Substitutions in a minibinder against molybdenum cofactor biosynthesis protein B

The target was molybdenum cofactor biosynthesis protein B.

Target sequence: MESNHLKPLTVTGAVITVSSSRKPGTDASGKALIDLLSADGIEVTHYAVVPDDVARIRAEVSAATSRATCVIVTGGTGLTPDDVTIEAVAPLLAKTIDGFGELFRLKSYEEIGTAAILSRAIAGVIDGRAVFCIPGSTKAVTLAAREIIIPEIRHILTHASSGQR

Starting binder sequence: QGPFYVEIDAVNVEEGKEIAKKKFKKEGKEVEFISVIDMDAYDDDEPYIMLMFKDQDGEYVHVIFKKN

Predicted starting complex, target first:
Amino acid sequence: MESNHLKPLTVTGAVITVSSSRKPGTDASGKALIDLLSADGIEVTHYAVVPDDVARIRAEVSAATSRATCVIVTGGTGLTPDDVTIEAVAPLLAKTIDGFGELFRLKSYEEIGTAAILSRAIAGVIDGRAVFCIPGSTKAVTLAAREIIIPEIRHILTHASSGQR
Amino acid sequence: QGPFYVEIDAVNVEEGKEIAKKKFKKEGKEVEFISVIDMDAYDDDEPYIMLMFKDQDGEYVHVIFKKN
Repeated sequence: MESNHLKPLTVTGAVITVSSSRKPGTDASGKALIDLLSADGIEVTHYAVVPDDVARIRAEVSAATSRATCVIVTGGTGLTPDDVTIEAVAPLLAKTIDGFGELFRLKSYEEIGTAAILSRAIAGVIDGRAVFCIPGSTKAVTLAAREIIIPEIRHILTHASSGQR
Repeated sequence: QGPFYVEIDAVNVEEGKEIAKKKFKKEGKEVEFISVIDMDAYDDDEPYIMLMFKDQDGEYVHVIFKKN
């Protein structure tokens, strides 16, 4: 441990909604995330709505991780052929946070029972930034943000940035 | 349900703030500027800027304008 100097931890947010049907103005889940992060003092610097397309999702995640430390990707996590968010993002993660998906489904189970097995969610690290992929409903984003992401983001970033040398 | 933001015609962030504050004041809202958000949408070839404000009731309100 370095003896006397700790660098400040900066938490900024990016919100990426994956949907081929939503527009920014009608994106209730995206608005909820922006507002929830801001209410906790996390400045949101980037917001996008992108279609369910692997290349578009990857490009937007790359842009977001260059601009923010906490990137939340919502939507496109179901089981249909068009649900490609996890397939787009998972290969980019240098480390996975397997406990995120486990805890998300545990908490989701308390609300929806065994339907929670259908709720794909992952988290991990890209270049020292935290990236989360979660379902697109307003309930799912509120649960993930309030119950897991916001409480743990500073702890996650401390670990993710400690290997950045 | 309509958009959660209001689109305005501004050429930069400072003008956008002034326009938004006047517009919200006419609606009875006294707003505090919170942040500038770069905004992209797949249906629009031009990027937007979103300005986020907090009103006197603690509710968040937003405006957007096209980047120039």

All structures and binding effects described here were predicted by computer, not measured in a laboratory.

The first design carried Tyr60→Thr in the binder's third strand. The tyrosine lay against target Asp35, Ser38 and Ala39 and hydrogen-bonded to the Ala39 backbone. Under this substitution, predicted affinity moved downward, so the starting design remained the running best. No reliable bound structure emerged, but threonine was probably too short to reach the target helix as tyrosine had.

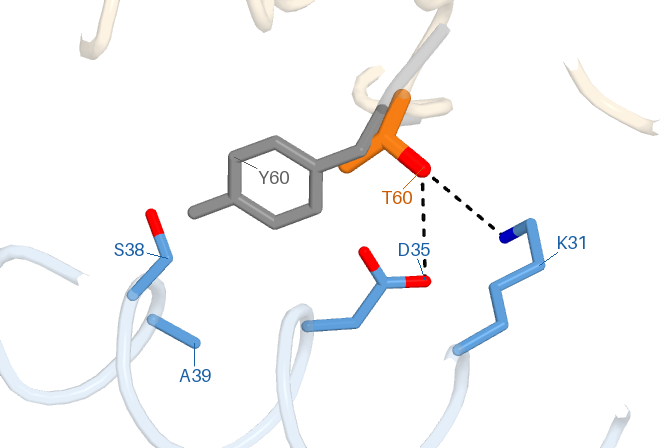
Tyr60→Thr, with the old side chain gray, the new one orange, and target Lys31, Asp35, Ser38 and Ala39 blue. The close-ups each come from a single predicted structure, whose polar contacts are dashed; the text goes by what most predictions agree on, which may be fewer bonds.

Tyr60→His put a different ring against the same helix. In terms of predicted binding, it was a step backward from the running best. The binder's placement was uncertain; histidine's smaller ring may have been unable to supply both the packing and the hydrogen bond.

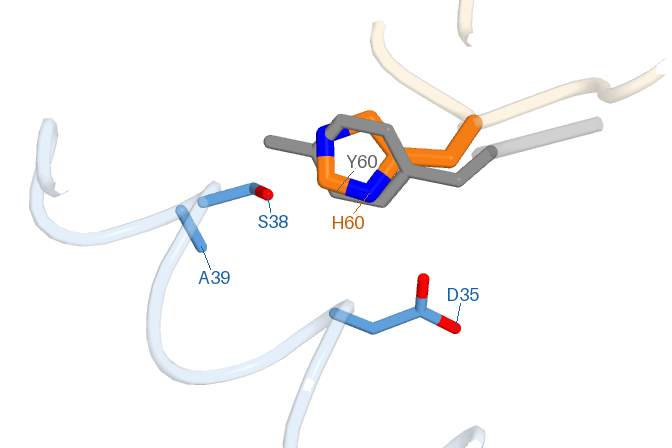
Tyr60→His beside target Asp35, Ser38 and Ala39.

Phe4→Leu altered a binder loop residue that touched target Gly25 and Lys31 and shared a backbone hydrogen bond with Gly25. With this substitution made, the binder was predicted to bind about equally well, and it was not kept. Leucine preserved those contacts and added target Thr26, Asp27 and Ala28. Binder Tyr5 gained target Lys31 and binder Asp40 gained target Ala48, but binder Pro3 and Tyr5 lost their hold on Gly25, so gains and losses may have cancelled.

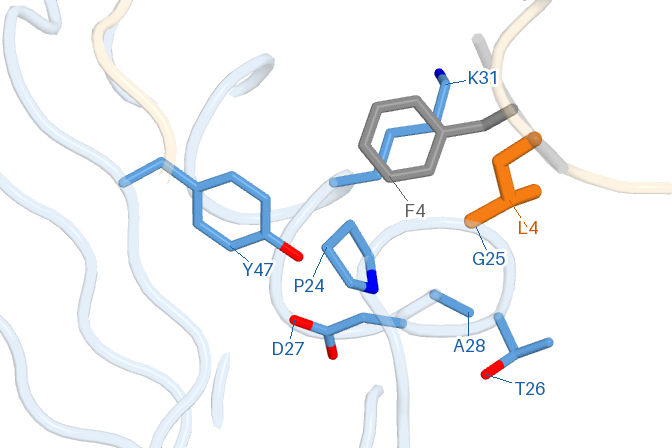
Phe4→Leu with target Pro24 through Ala28, Lys31 and Tyr47.

Phe4→Asn replaced the same ring, beside target Gly25 and Lys31, with a small amide. Grafting it onto the running best greatly loosened the modelled grip on the target. Its contacts could not be assigned with confidence, but the contrast with leucine suggested a need for hydrophobic bulk.

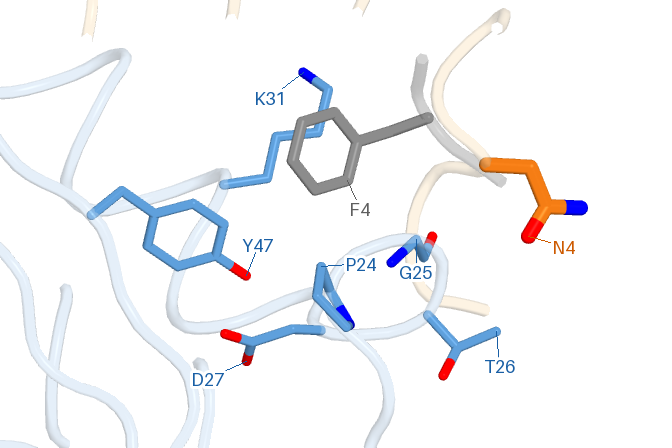
Phe4→Asn laid onto the earlier design's pose, near target Pro24 through Asp27, Lys31 and Tyr47.

Ile37→Arg changed a residue in the binder's first strand that rested on target Val44, His46 and Tyr47. According to the structural model, it sharply decreased binding. No dependable pose was found. A long, charged side chain was probably hard to accommodate where a compact hydrophobic one had sat.

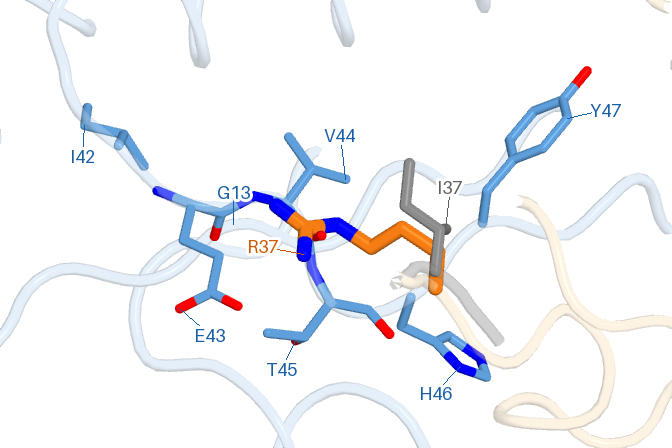
Ile37→Arg laid onto the earlier design's pose, near target Gly13 and Ile42 through Tyr47.

Ile37→Leu offered an isomer to the same three target residues. Under this substitution, computed affinity fell, and the bound arrangement was unclear. Isoleucine branches next to the backbone and favors strands, so its shape may have mattered as well as its hydrophobicity.

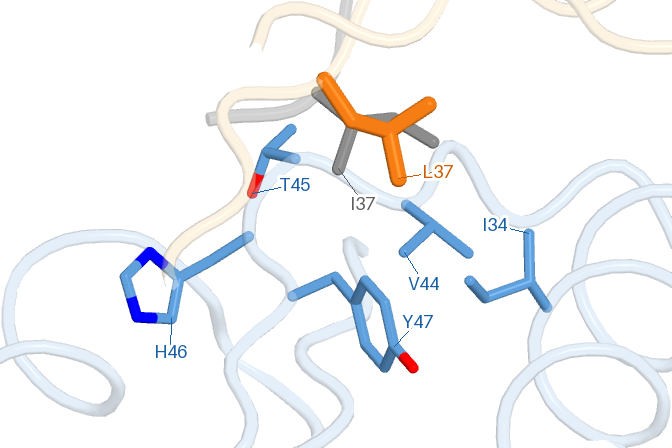
Ile37→Leu with target Ile34 and Val44 through Tyr47.

Tyr5→Leu replaced a binder loop residue that covered target Pro24 and Gly25 and hydrogen-bonded to the Gly25 backbone. In terms of predicted binding, it was neither a gain nor a loss, and tyrosine stayed. Leucine still covered both residues, although the hydrogen bond disappeared, as did a salt bridge from binder Asp38 to target Arg67. Packing seemed to be the main job of this position.

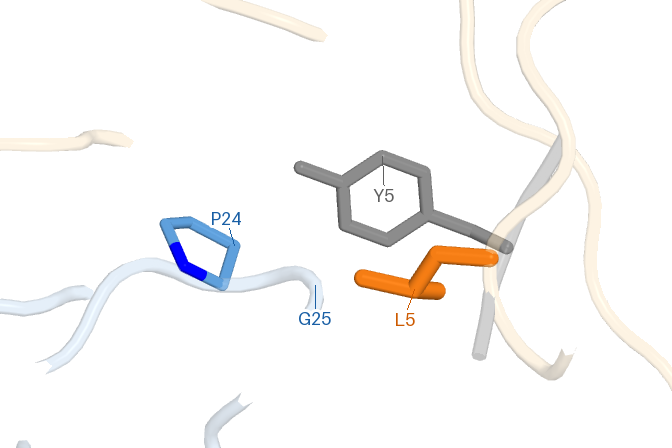
Tyr5→Leu beside target Pro24 and Gly25.

Met50→Tyr changed a residue in the binder's second strand that had no consistent contact with the target. With tyrosine there, the binder was expected to bind worse. The complex could not be modelled reliably, and the contacts did not explain the loss.

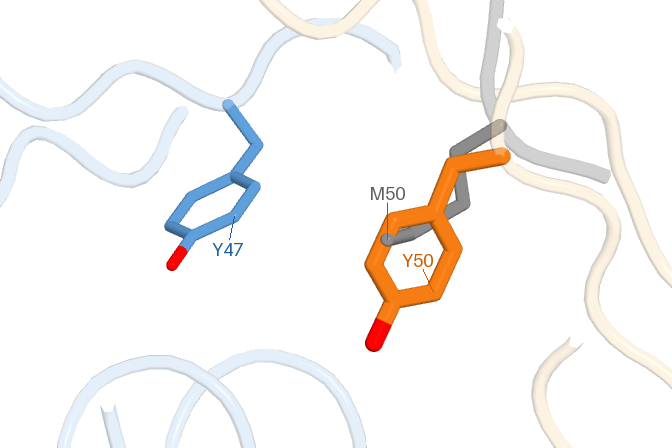
Met50→Tyr near target Tyr47.

Tyr60→Leu returned to the binder residue facing target Asp35, Ser38 and Ala39. Grafting it onto the running best loosened the predicted grip severely. There was no trustworthy structure to inspect, but leucine's side chain cannot form a hydrogen bond, and hydrophobicity alone apparently did not suffice.

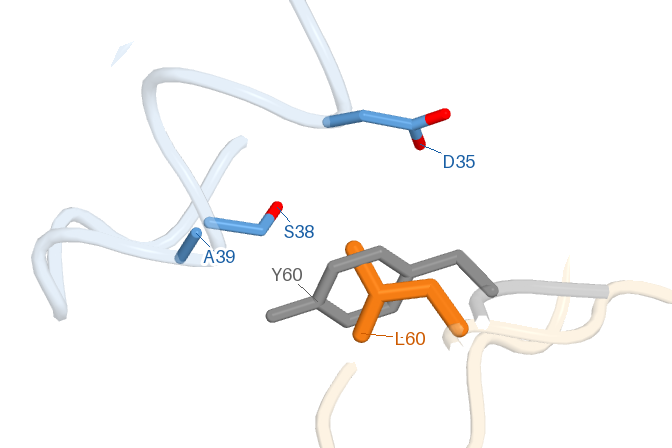
Tyr60→Leu facing target Asp35, Ser38 and Ala39.

Phe4→Ser exchanged the ring lying on target Gly25 and Lys31 for a short side chain bearing a hydroxyl. According to the model, binding decreased steeply. The pose was unresolved; serine presumably offered too little nonpolar surface to seat the loop.

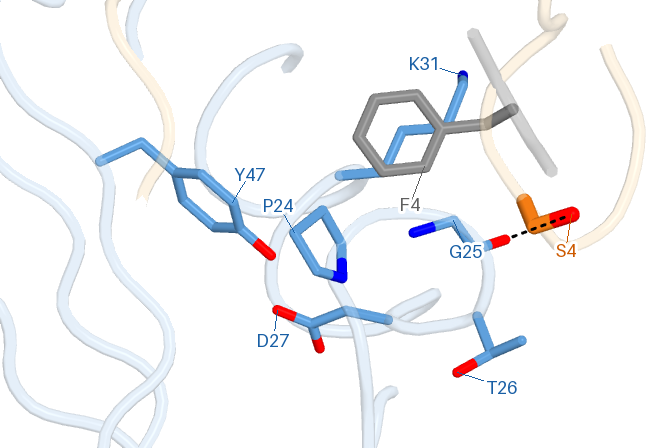
Phe4→Ser with target Pro24 through Asp27, Lys31 and Tyr47.

Val36→Trp enlarged a residue in the binder's first strand that only grazed target Val44 and Thr45. Under this substitution, predicted affinity declined. No clear pose resulted, and such faint contacts did not account for the decline, though the bulky ring might have disturbed the binder's own strand.

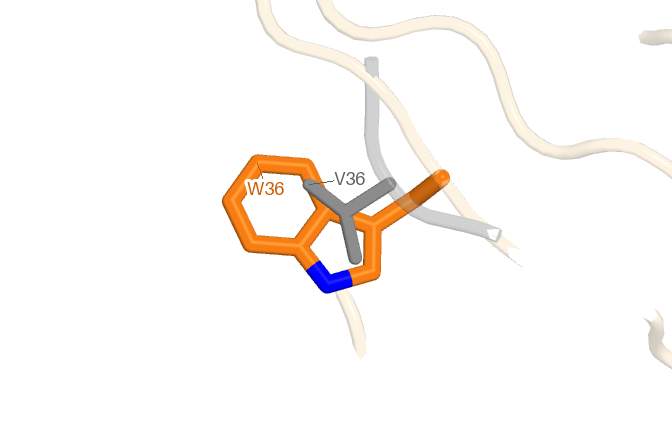
Val36→Trp, with no target residue close enough to be drawn.

Met39→Gln altered a residue further along that strand, which nestled against target Pro24 and Tyr47. For computed binding, this was a step back from the running best. The new contacts were uncertain. Glutamine is similar to methionine in length, so its polarity was the likelier problem beside those two rings.

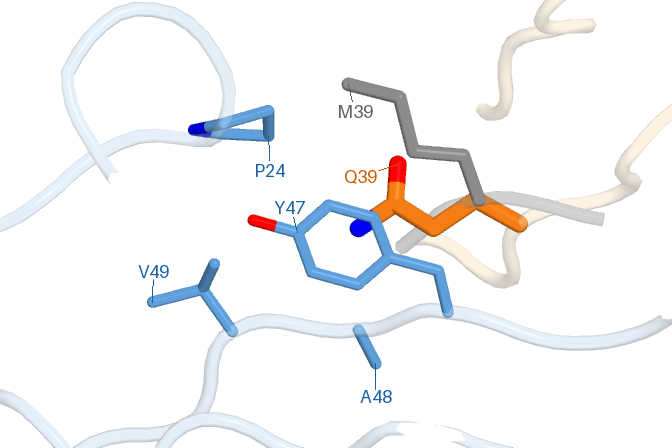
Met39→Gln with target Pro24, Tyr47, Ala48 and Val49.

Tyr60→Gln put a flexible amide in place of the ring on target Asp35, Ser38 and Ala39. Once it was made, the binder was predicted to bind far worse and could not be placed with confidence. All four replacements had fallen short, suggesting that this site favored tyrosine's combination of a broad ring and a far-reaching hydroxyl.

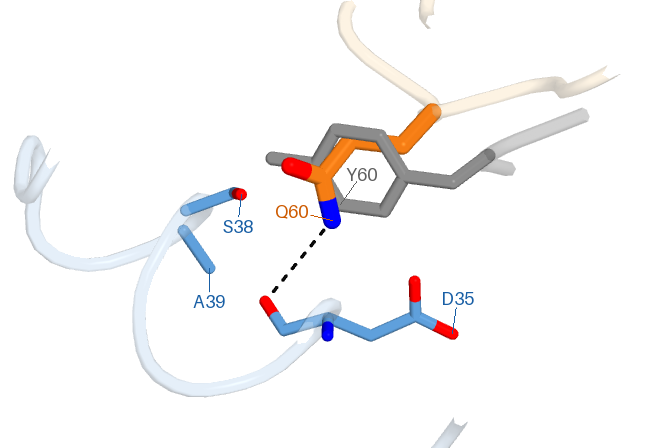
Tyr60→Gln next to target Asp35, Ser38 and Ala39.

Pro3→His changed a binder loop residue that leaned on target Gly25. Grafting it onto the running best left the modelled grip essentially unchanged, and it was not carried forward. Histidine only brushed target Gly25 and Thr26, and binder His62 lost its hydrogen bond to target Asp35. The proline's contact appeared to contribute little.

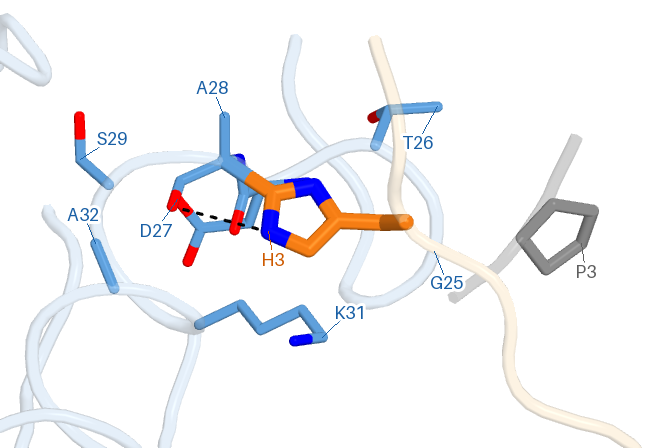
Pro3→His, with the old binder laid onto the new pose, near target Gly25 through Ser29, Lys31 and Ala32.

Ala41→Tyr enlarged a residue in the binder's first strand that scarcely reached target Pro24 and Val49. According to the structural model, it increased binding, and this design became the running best. Tyrosine packed against both residues and against target Lys23, probably covering surface that alanine's methyl group had left open.

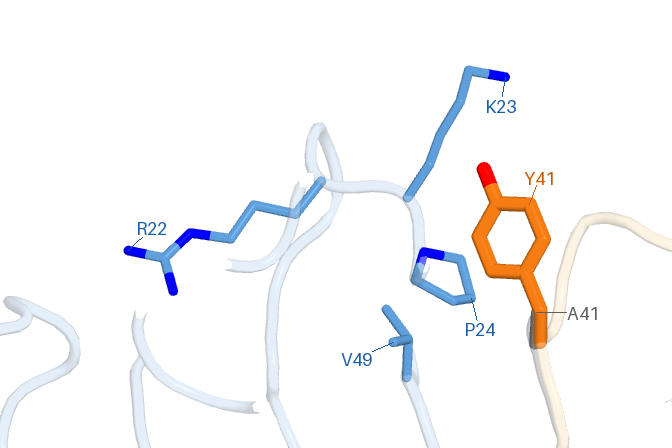
Ala41→Tyr with target Arg22, Lys23, Pro24 and Val49.

Phe4→Gln was made in the Tyr41 design, where the phenylalanine touched target Gly25 through Ala28 and Lys31 and kept its backbone bond to Gly25. Under this substitution, expected affinity dropped a long way. No convincing pose emerged. Like asparagine and serine, glutamine was probably too polar for a place that had accepted leucine.

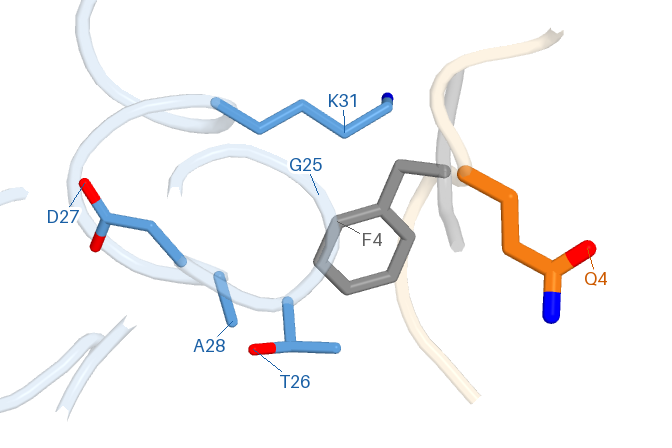
Phe4→Gln laid onto the earlier design's pose, near target Gly25 through Ala28 and Lys31.

Met52→Leu changed a residue in the binder's second strand that met the target helix at Ile34, Asp35 and Ser38. In terms of predicted binding, it was a large improvement, and it joined Tyr41 in the running best. Leucine itself touched only Ile34, but binder His62 now packed against target Lys31 and Ile34, and binder Phe4 reached target Pro24. The shorter, less flexible side chain may have let the surrounding surfaces fit more closely.

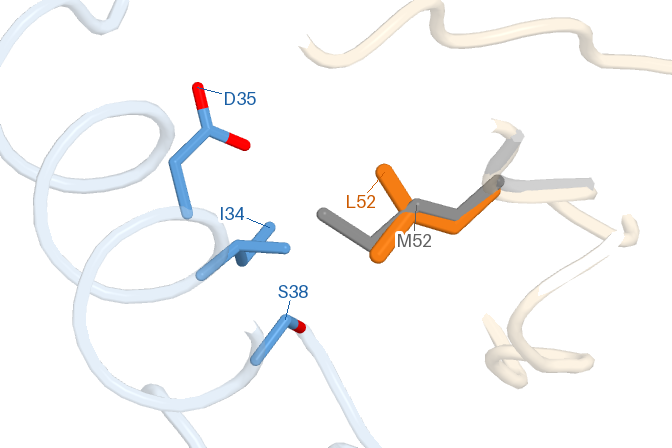
Met52→Leu beside target Ile34, Asp35 and Ser38.

Ile37→Leu was then made in this new background, where isoleucine still rested on target Val44, His46 and Tyr47. With the substitution in place, the binder was predicted to bind worse, so isoleucine stayed. Leucine kept Val44 but traded His46 and Tyr47 for target Ile34 and Thr45, while binder Leu52 lost its contact with Ile34. The two leucines may have competed for that spot, although the earlier loss alongside Met52 suggested that leucine also fitted the target strand less well.

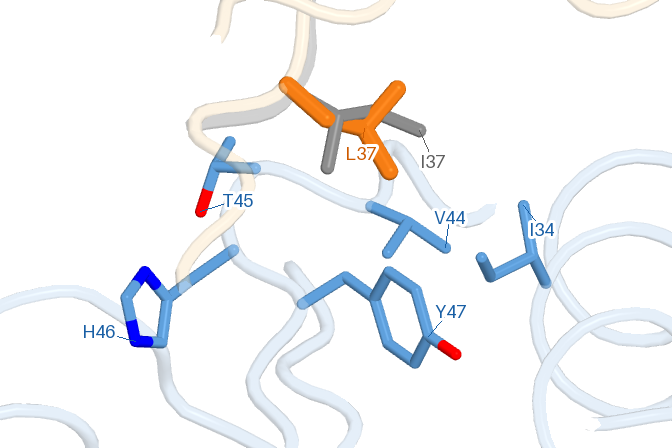
Ile37→Leu among target Ile34, Val44, Thr45, His46 and Tyr47.

Asp40→Val replaced a residue in the binder's first strand that formed backbone hydrogen bonds with target Tyr47 and Val49, touched Ala48, and sat near the like charge of target Glu60. Grafting it onto the running best improved the predicted grip, and it was kept. Valine retained the backbone bonds and the Ala48 contact. Binder Tyr5 gained a hydrogen bond to the target Gly25 backbone and binder Met50 met target Tyr47, while binder Phe4 and His62 lost target Pro24 and Ile34, respectively. Relief of charge repulsion and valine's preference for strands were both plausible causes.

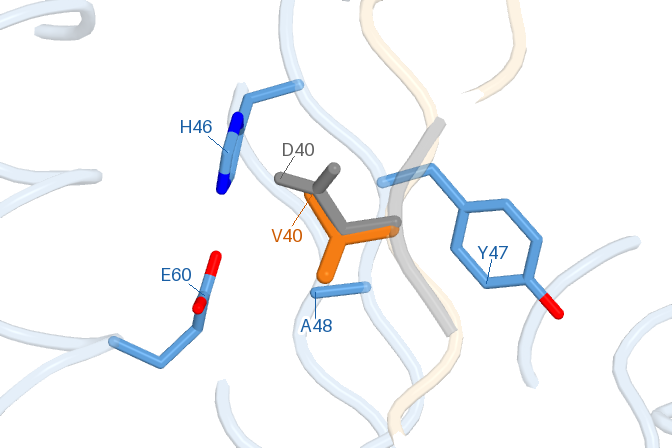
Asp40→Val with target His46, Tyr47, Ala48 and Glu60.

The best design overall carried Asp40→Val + Ala41→Tyr + Met52→Leu. It was predicted to bind far better than the start, with a confidently modelled interface.

Final binder sequence: QGPFYVEIDAVNVEEGKEIAKKKFKKEGKEVEFISVIDMVYYDDDEPYIMLLFKDQDGEYVHVIFKKN

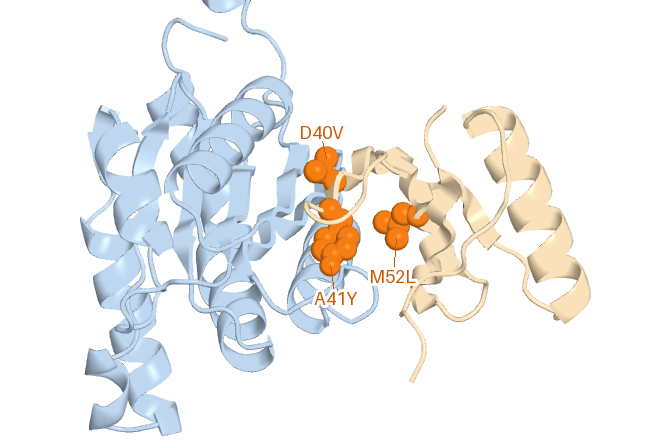
The whole final complex, with the target pale blue, the binder pale orange, and the side chains of Asp40→Val + Ala41→Tyr + Met52→Leu as orange spheres.

The predictions favored a binder whose backbone, at positions 38, 40 and 42, paired with target Thr45, Tyr47 and Val49. Along that stretch they preferred isoleucine at 37, methionine at 39, an uncharged valine at 40 and a tyrosine at 41 to cover target Lys23, Pro24 and Val49. Against the target helix they favored leucine at binder position 52 and tyrosine at 60. Near target Gly25, binder position 4 needed a sizeable hydrophobic side chain, either phenylalanine or leucine, whereas positions 3 and 5 each tolerated the one substitution tried.

The same predictions argued against polar side chains at binder position 4, glutamine at 39, arginine or leucine at 37, a negative charge at 40, large aromatic rings at 36 and 50, and giving up the tyrosine at 60.